Ranking minibinder variants against a bacterial DUF2442 domain-containing protein

Target sequence: MYKIIDVKAADDYKLIVTFENGVIKEYDIKQKLNEWPFELLKNKAYFRAVKVDVGGYGISWNSDIDLSEYELWNNGKSISLA

Starting binder, 66 residues: MSKLEKFRAKLDELKEELPGNPEFVEYLDSVLKDAEELEANGINADDFMKKQMKRILRRFYRIKSQ

Here is the predicted structure of the unmutated complex.
Amino acid sequence: MYKIIDVKAADDYKLIVTFENGVIKEYDIKQKLNEWPFELLKNKAYFRAVKVDVGGYGISWNSDIDLSEYELWNNGKSISLA
Amino acid sequence: MSKLEKFRAKLDELKEELPGNPEFVEYLDSVLKDAEELEANGINADDFMKKQMKRILRRFYRIKSQ
């Protein structure tokens, strides 16, 4: 398991997640937007406020809306940033 | 027992219930080490431990259901 060291909200409800081993994952959250609590993220200002959790075990928007490193690693798409 | 000691004991229990899953053991060891470092630096680890326990239990039961 690799800790998350950075997260950025990108266009089209995508998250760019950087892991401590140097891997970068793009995670598309659109399919979660139809379910509570993630539907609140349809507000783009709120979506953009995402933070890496203490210790790098996940990312959070609030105490109810978060994604684990496990989810992001396993269901994210590996990408390269030029 | 302190909250940290109770946390450690619970993680040890979970590790013993899933023998042969080294990735899960490594994950729990990493979380415990981070909780101990927070407390060693004078930072209250209660919220960290609560948040991590929710994730740990979710993963534990996912593994057991396989």

The site on this DUF2442 domain-containing protein combines a loop bearing Val54 and Tyr57, strands bearing Asp53, Ser60, Asp66 and Ser68, and a helix bearing Glu69 and Tyr70. The binder's second helix lies against target Tyr57, where binder Asp34 packs, forms a hydrogen bond and also makes a salt bridge with target Lys3. Its third helix runs from that loop across the acidic strand residues to target Tyr70.

All structures and binding outcomes here come from computation, and none has been measured. Each variant is made from the best design so far, called the incumbent, and is compared with it.

1. Problem: Arg62, in the binder's third helix, rests against target Tyr70. What is your best estimate: does R62P strengthen, weaken or preserve binding? Solution: It weakens binding, by this estimate, and the starting design remains the incumbent. The variant cannot be placed reliably on the target. Proline lacks the backbone hydrogen that a helix uses for hydrogen bonding, so it may distort this end of the binder.

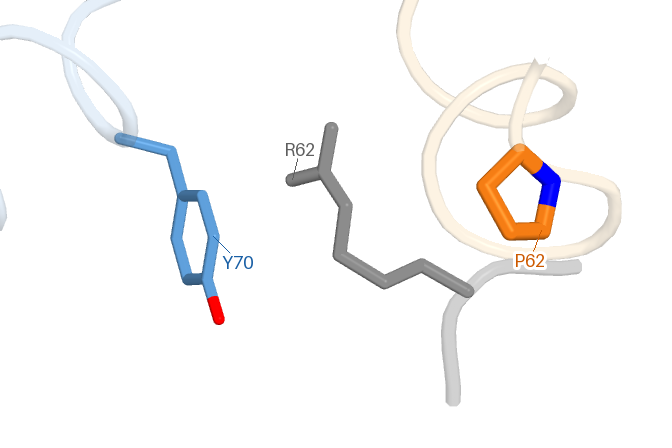
R62P is laid onto the earlier design's pose beside target Tyr70, with the old side chain gray, the new one orange and the target blue. Dashes in these pictures mark polar contacts in a single prediction; some don't hold up in repeat predictions, and the text doesn't count them.

2. Problem: R62H puts a histidine in place of the same arginine beside target Tyr70. Can you tell whether it improves or worsens binding? Solution: It improves predicted binding, and this variant becomes the incumbent. His62 also packs against target Tyr70. Its compact ring may suit the aromatic surface better than a long, flexible arginine does.

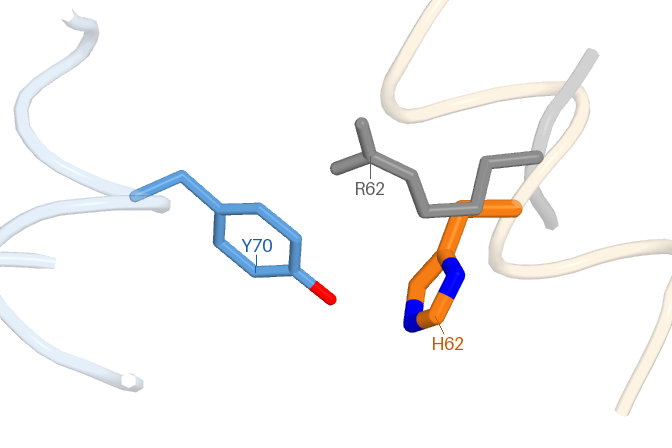
R62H is shown with target Tyr70.

3. Problem: Leu38, in the binder's second helix, has no lasting contact with the target. Would swapping the incumbent for the L38M variant improve the binder? Solution: Yes, an improvement is predicted, and L38M is carried forward with R62H. Met38 makes no lasting contact either, although binder Ser30 now packs against target Tyr57. The effect may be indirect, perhaps a small adjustment in how the helix sits.

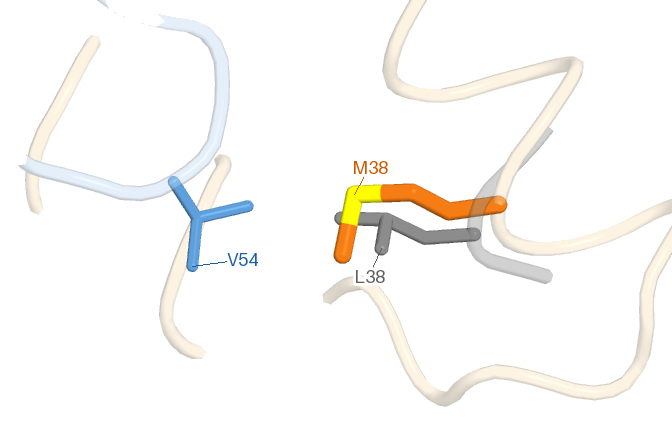
L38M is shown with target Val54.

4. Problem: In the incumbent, Tyr27 lies against target Met1 and Tyr57. Would you expect Y27F to loosen the binder's hold? Solution: No, the modelled hold is about the same, and the incumbent stays, with Tyr27. Phe27 keeps the contact with target Tyr57 but loses the one with Met1. This suggests that neither the hydroxyl group nor that lost contact contributes much.

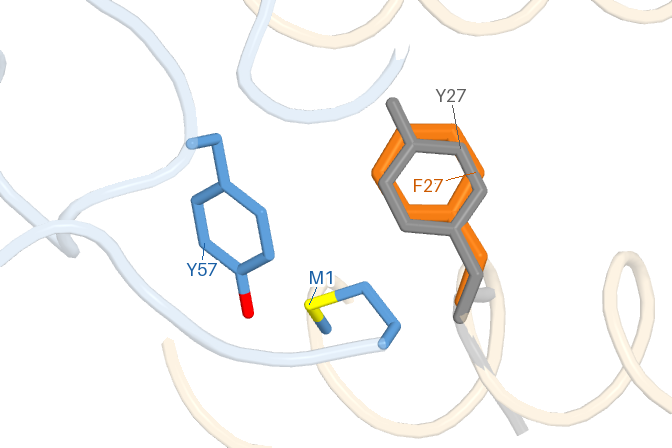
Y27F is shown with target Met1 and Tyr57.

5. Problem: Gln52, in the binder's third helix, packs against target Tyr57. Weaker or stronger: the binder with Q52W? Solution: Much weaker in the prediction, so Gln52 stays. The binder adopts a different pose, with Trp52 against target Asp66, Leu67 and Ser68. The bulky indole probably cannot fit where glutamine sits, and its new contacts do not appear to compensate.

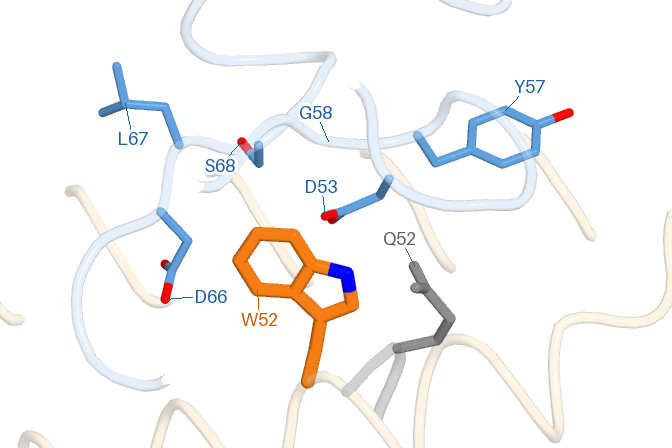
Q52W is shown with target Asp53, Tyr57, Gly58, Asp66, Leu67 and Ser68.

6. Problem: Binder Phe48 sits against Val54 and Tyr57 in the target's loop. By your estimate, does F48E strengthen, weaken or preserve binding? Solution: It greatly weakens predicted binding and is set aside. No dependable bound arrangement emerges. Glutamate removes the aromatic ring and brings a charge to a largely nonpolar patch, where shedding its surrounding water is likely to be costly.

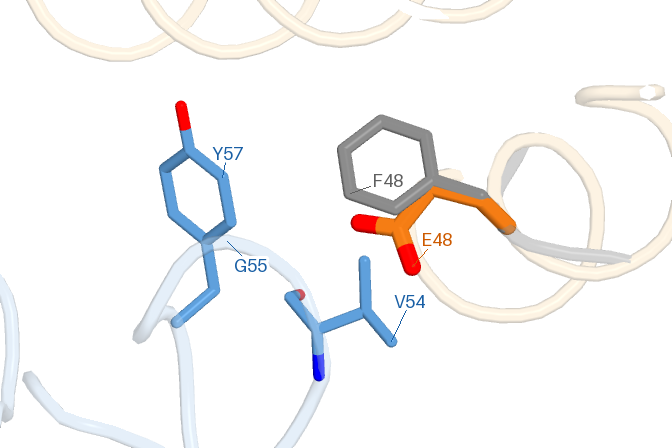
F48E is laid onto the earlier design's pose, with target Val54, Gly55 and Tyr57.

7. Problem: F48L replaces the same ring, which touches target Val54 and Tyr57, with a branched hydrocarbon. Does it improve or worsen binding? Solution: It worsens computed binding by a wide margin, and Phe48 stays. Leu48 touches target Tyr57 but no longer Val54, while binder Arg55 gains a hydrogen bond to the backbone of target Tyr57. Being hydrophobic seems insufficient here, and the ring's reach and flat shape probably matter.

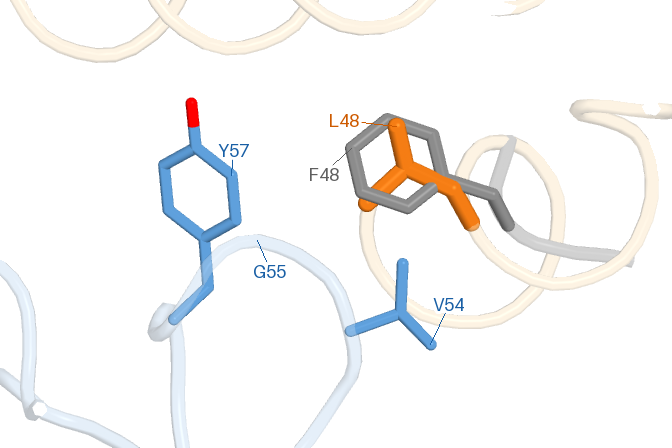
F48L is shown with target Val54, Gly55 and Tyr57.

8. Problem: Arg55, in the binder's third helix, forms salt bridges with target Asp53 and Asp66. Would trading the incumbent for the R55E variant be an improvement? Solution: No, a large setback is predicted, and the incumbent stands. Glu55 packs against target Ser68 and hydrogen-bonds to it, but the salt bridges go, as does the packing of binder Ser30 against target Tyr57. Repulsion between glutamate and the target's aspartates is a likely cause.

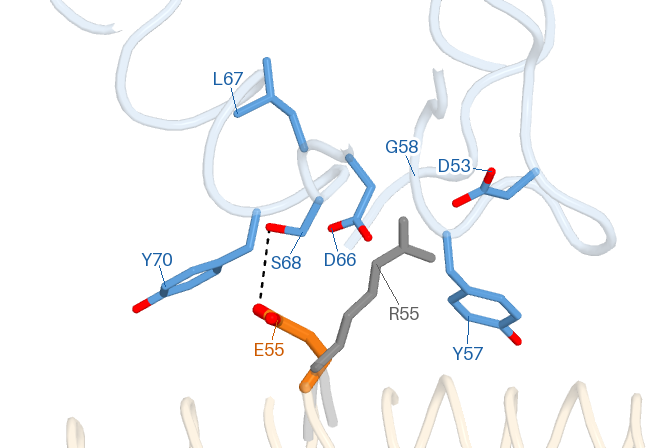
R55E is shown with target residues including Asp53, Tyr57, Asp66 and Ser68.

9. Problem: Ser30, in the binder's second helix, packs against target Tyr57 and hydrogen-bonds to it through both backbone and side chain. Would you expect S30D to loosen the hold? Solution: Yes, the modelled hold loosens, so Ser30 is kept. Asp30 retains only the backbone hydrogen bond. A small, neutral hydroxyl group appears to fit beside the tyrosine better than a charged carboxylate.

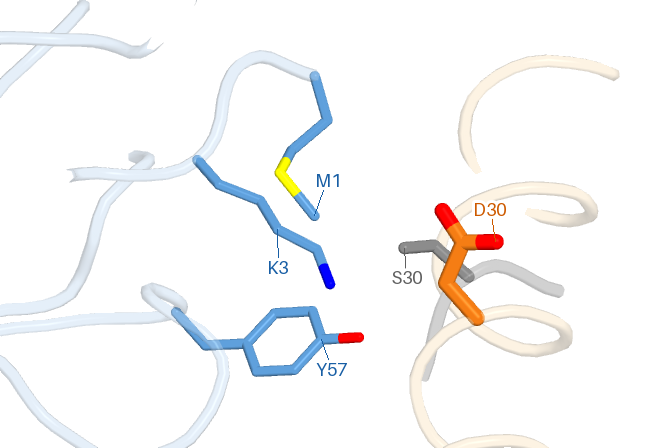
S30D is shown with target Met1, Lys3 and Tyr57.

10. Problem: Q52P changes the binder glutamine that leans on target Tyr57. Weaker or stronger: the binder with this mutation? Solution: Far weaker, as computed, and the incumbent is unchanged. The variant's placement is too uncertain to assign contacts. A proline within the third helix probably bends or destabilizes the segment that presents many of the interface side chains.

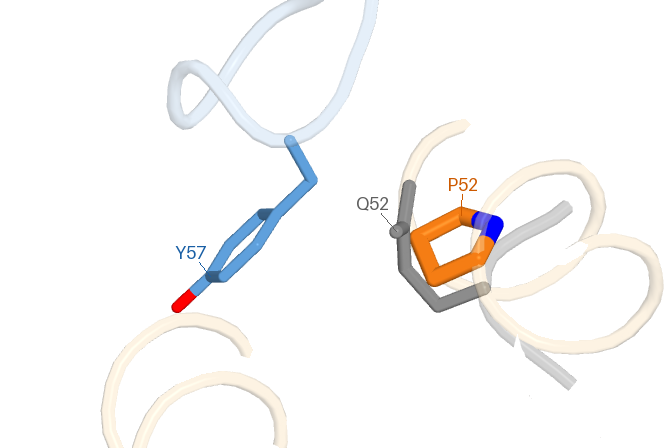
Q52P is shown with target Tyr57.

11. Problem: Binder Arg59 makes a salt bridge with target Glu69 and lies against target Tyr70. Would you estimate that R59V strengthens, weakens or preserves binding? Solution: It weakens binding sharply, by this estimate, and Arg59 stays. No trustworthy pose is found. Valine is too short to copy arginine's reach, has no charge to pair with glutamate and is less favorable in a helix, any of which could contribute.

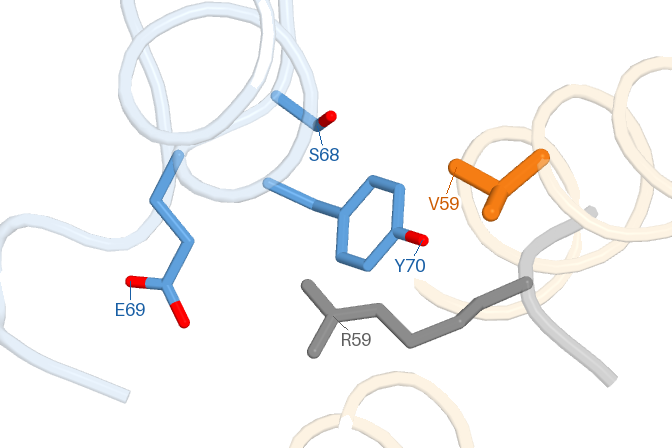
R59V is shown with target Ser68, Glu69 and Tyr70.

12. Problem: Q52M replaces the binder glutamine beside target Tyr57 with a nonpolar side chain of similar size. Would this variant improve on the incumbent? Solution: No, it is a predicted setback and is not carried forward. Met52 still touches target Tyr57, but binder Ser30 stops packing against that ring. Glutamine's shape and polar tip may better preserve the arrangement around the tyrosine, although methionine costs less than tryptophan or proline.

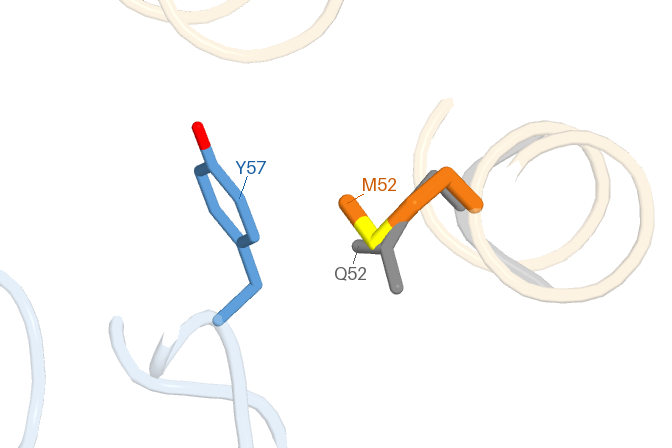
Q52M is shown with target Tyr57.

13. Problem: R55I puts a short, branched, nonpolar residue in place of the binder arginine that pairs with target Asp53 and Asp66. Would you expect it to loosen the hold? Solution: No, the predicted hold is much tighter, and R55I joins R62H and L38M in the incumbent. Ile55 only grazes target Asp53, Asp66 and Ser68. However, binder Lys54 gains a hydrogen bond to the backbone of target Ser63, and binder Arg58 gains a salt bridge with target Asp66. A compact, uncharged residue may let these neighbors engage the target, more than repaying the lost salt bridges.

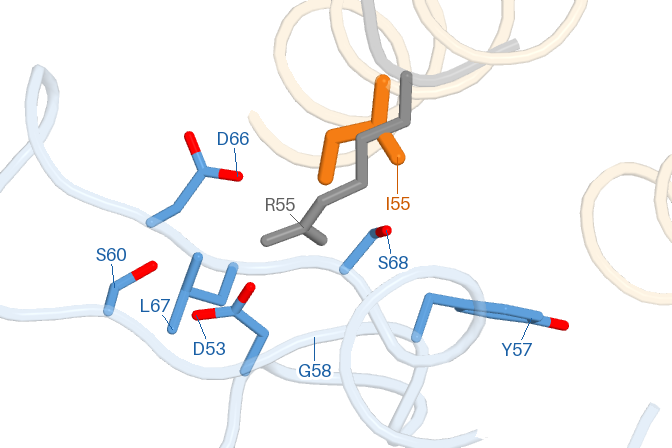
R55I is shown with target residues including Asp53, Ser60, Asp66 and Ser68.

14. Problem: Binder Tyr27 still rests against target Met1 and Tyr57. Weaker or stronger: the binder with Y27L? Solution: Weaker, as modelled, so Tyr27 remains. Leu27 touches only target Tyr57. Binder Glu26 now packs against target Met1, while binder His62 loses contact with target Tyr70. Since phenylalanine also gives up the Met1 contact without evident cost, the missing aromatic ring is the likelier explanation.

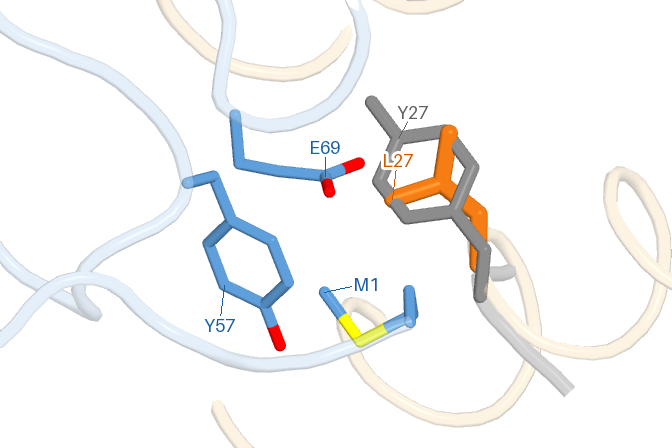
Y27L is shown with target Met1, Tyr57 and Glu69.

15. Problem: Binder Ile55 makes only glancing contact with target Asp53, Asp66 and Ser68. What is your estimate: does I55K strengthen, weaken or preserve binding? Solution: It greatly weakens predicted binding, and Ile55 is retained. Lys55 forms a salt bridge with target Asp53, and binder Glu26 packs against target Met1. Meanwhile binder Lys51 loses its hydrogen bond to target Ser60, and binder Tyr27 and His62 stop packing against target Met1 and Tyr70, respectively. A long, positive side chain here seems to gain local charge pairing at the expense of the wider fit.

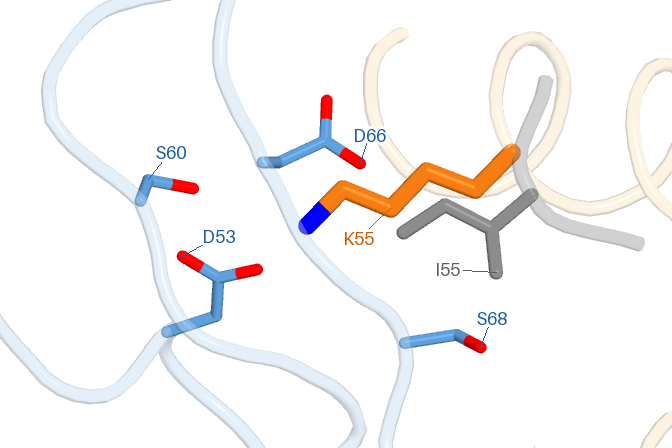
I55K is shown with target Asp53, Ser60, Asp66 and Ser68.

16. Problem: Val31, in the binder's second helix, packs against target Tyr57 and hydrogen-bonds to it through the binder backbone. Would swapping in the V31W variant be an improvement? Solution: No, the prediction is a major setback, and Val31 stays. The variant has no well-defined position on the target. Tryptophan is probably too large for the space beside the tyrosine.

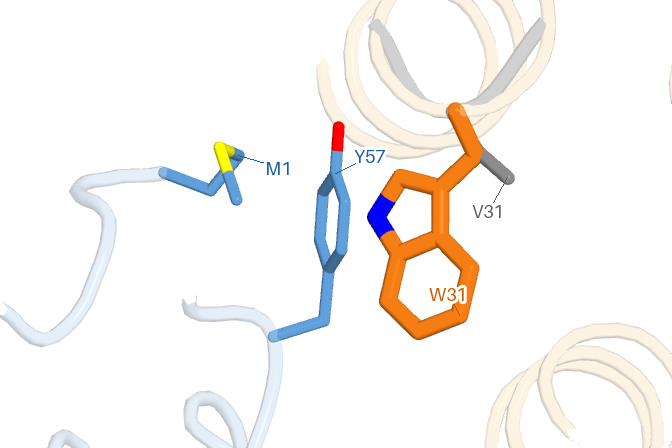
V31W is laid onto the earlier design's pose, with target Met1 and Tyr57.

17. Problem: F48S puts a small, polar residue where the binder's phenylalanine meets target Val54 and Tyr57. Would you expect it to loosen the hold? Solution: Yes, the computed hold loosens greatly, and the incumbent stands. No reliable pose is available to inspect. Serine probably leaves the nonpolar patch uncovered, which agrees with glutamate and leucine also being poor substitutes for the ring.

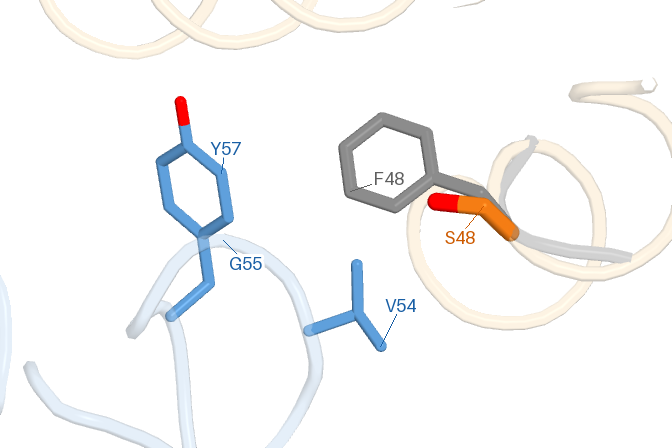
F48S is laid onto the earlier design's pose, with target Val54, Gly55 and Tyr57.

The best design of the series is L38M/R55I/R62H. Its predicted binding is far better than that of the starting binder, and its interface is modelled with confidence.

Final sequence: MSKLEKFRAKLDELKEELPGNPEFVEYLDSVLKDAEEMEANGINADDFMKKQMKIILRRFYHIKSQ

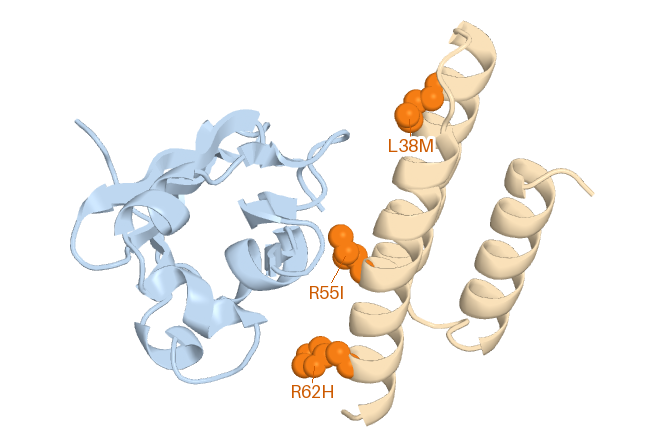
The whole final complex is shown with the target pale blue, the binder pale orange and the side chains of L38M/R55I/R62H as orange spheres.

The predictions favor a binder that fits closely around target Tyr57. On the binder, that means an aromatic ring at position 27, serine at 30, a compact valine at 31 and glutamine at 52, with Phe48 reaching across to target Val54. Binder Asp34 links target Tyr57 and Lys3, although no variant tests it. Methionine is preferred to leucine at binder position 38, apparently through an indirect effect.

Along the target's acidic stretch, the favored design pairs binder Lys51 with target Asp53, binder Lys54 and Arg58 with target Asp66, and binder Arg59 with target Glu69. Of these binder residues, only Arg59 is tested by mutation. Placement of charge matters, since binder position 55 does far better with isoleucine than with arginine or lysine. At binder position 62, histidine is the preferred partner for target Tyr70.

The predictions argue against proline in the binder's third helix, tryptophan at positions 31 or 52, acidic residues at 30, 48 or 55, valine at 59, and loss of the ring at 27 or 48. They also favor judging any salt bridge by what happens to the rest of the interface when it forms.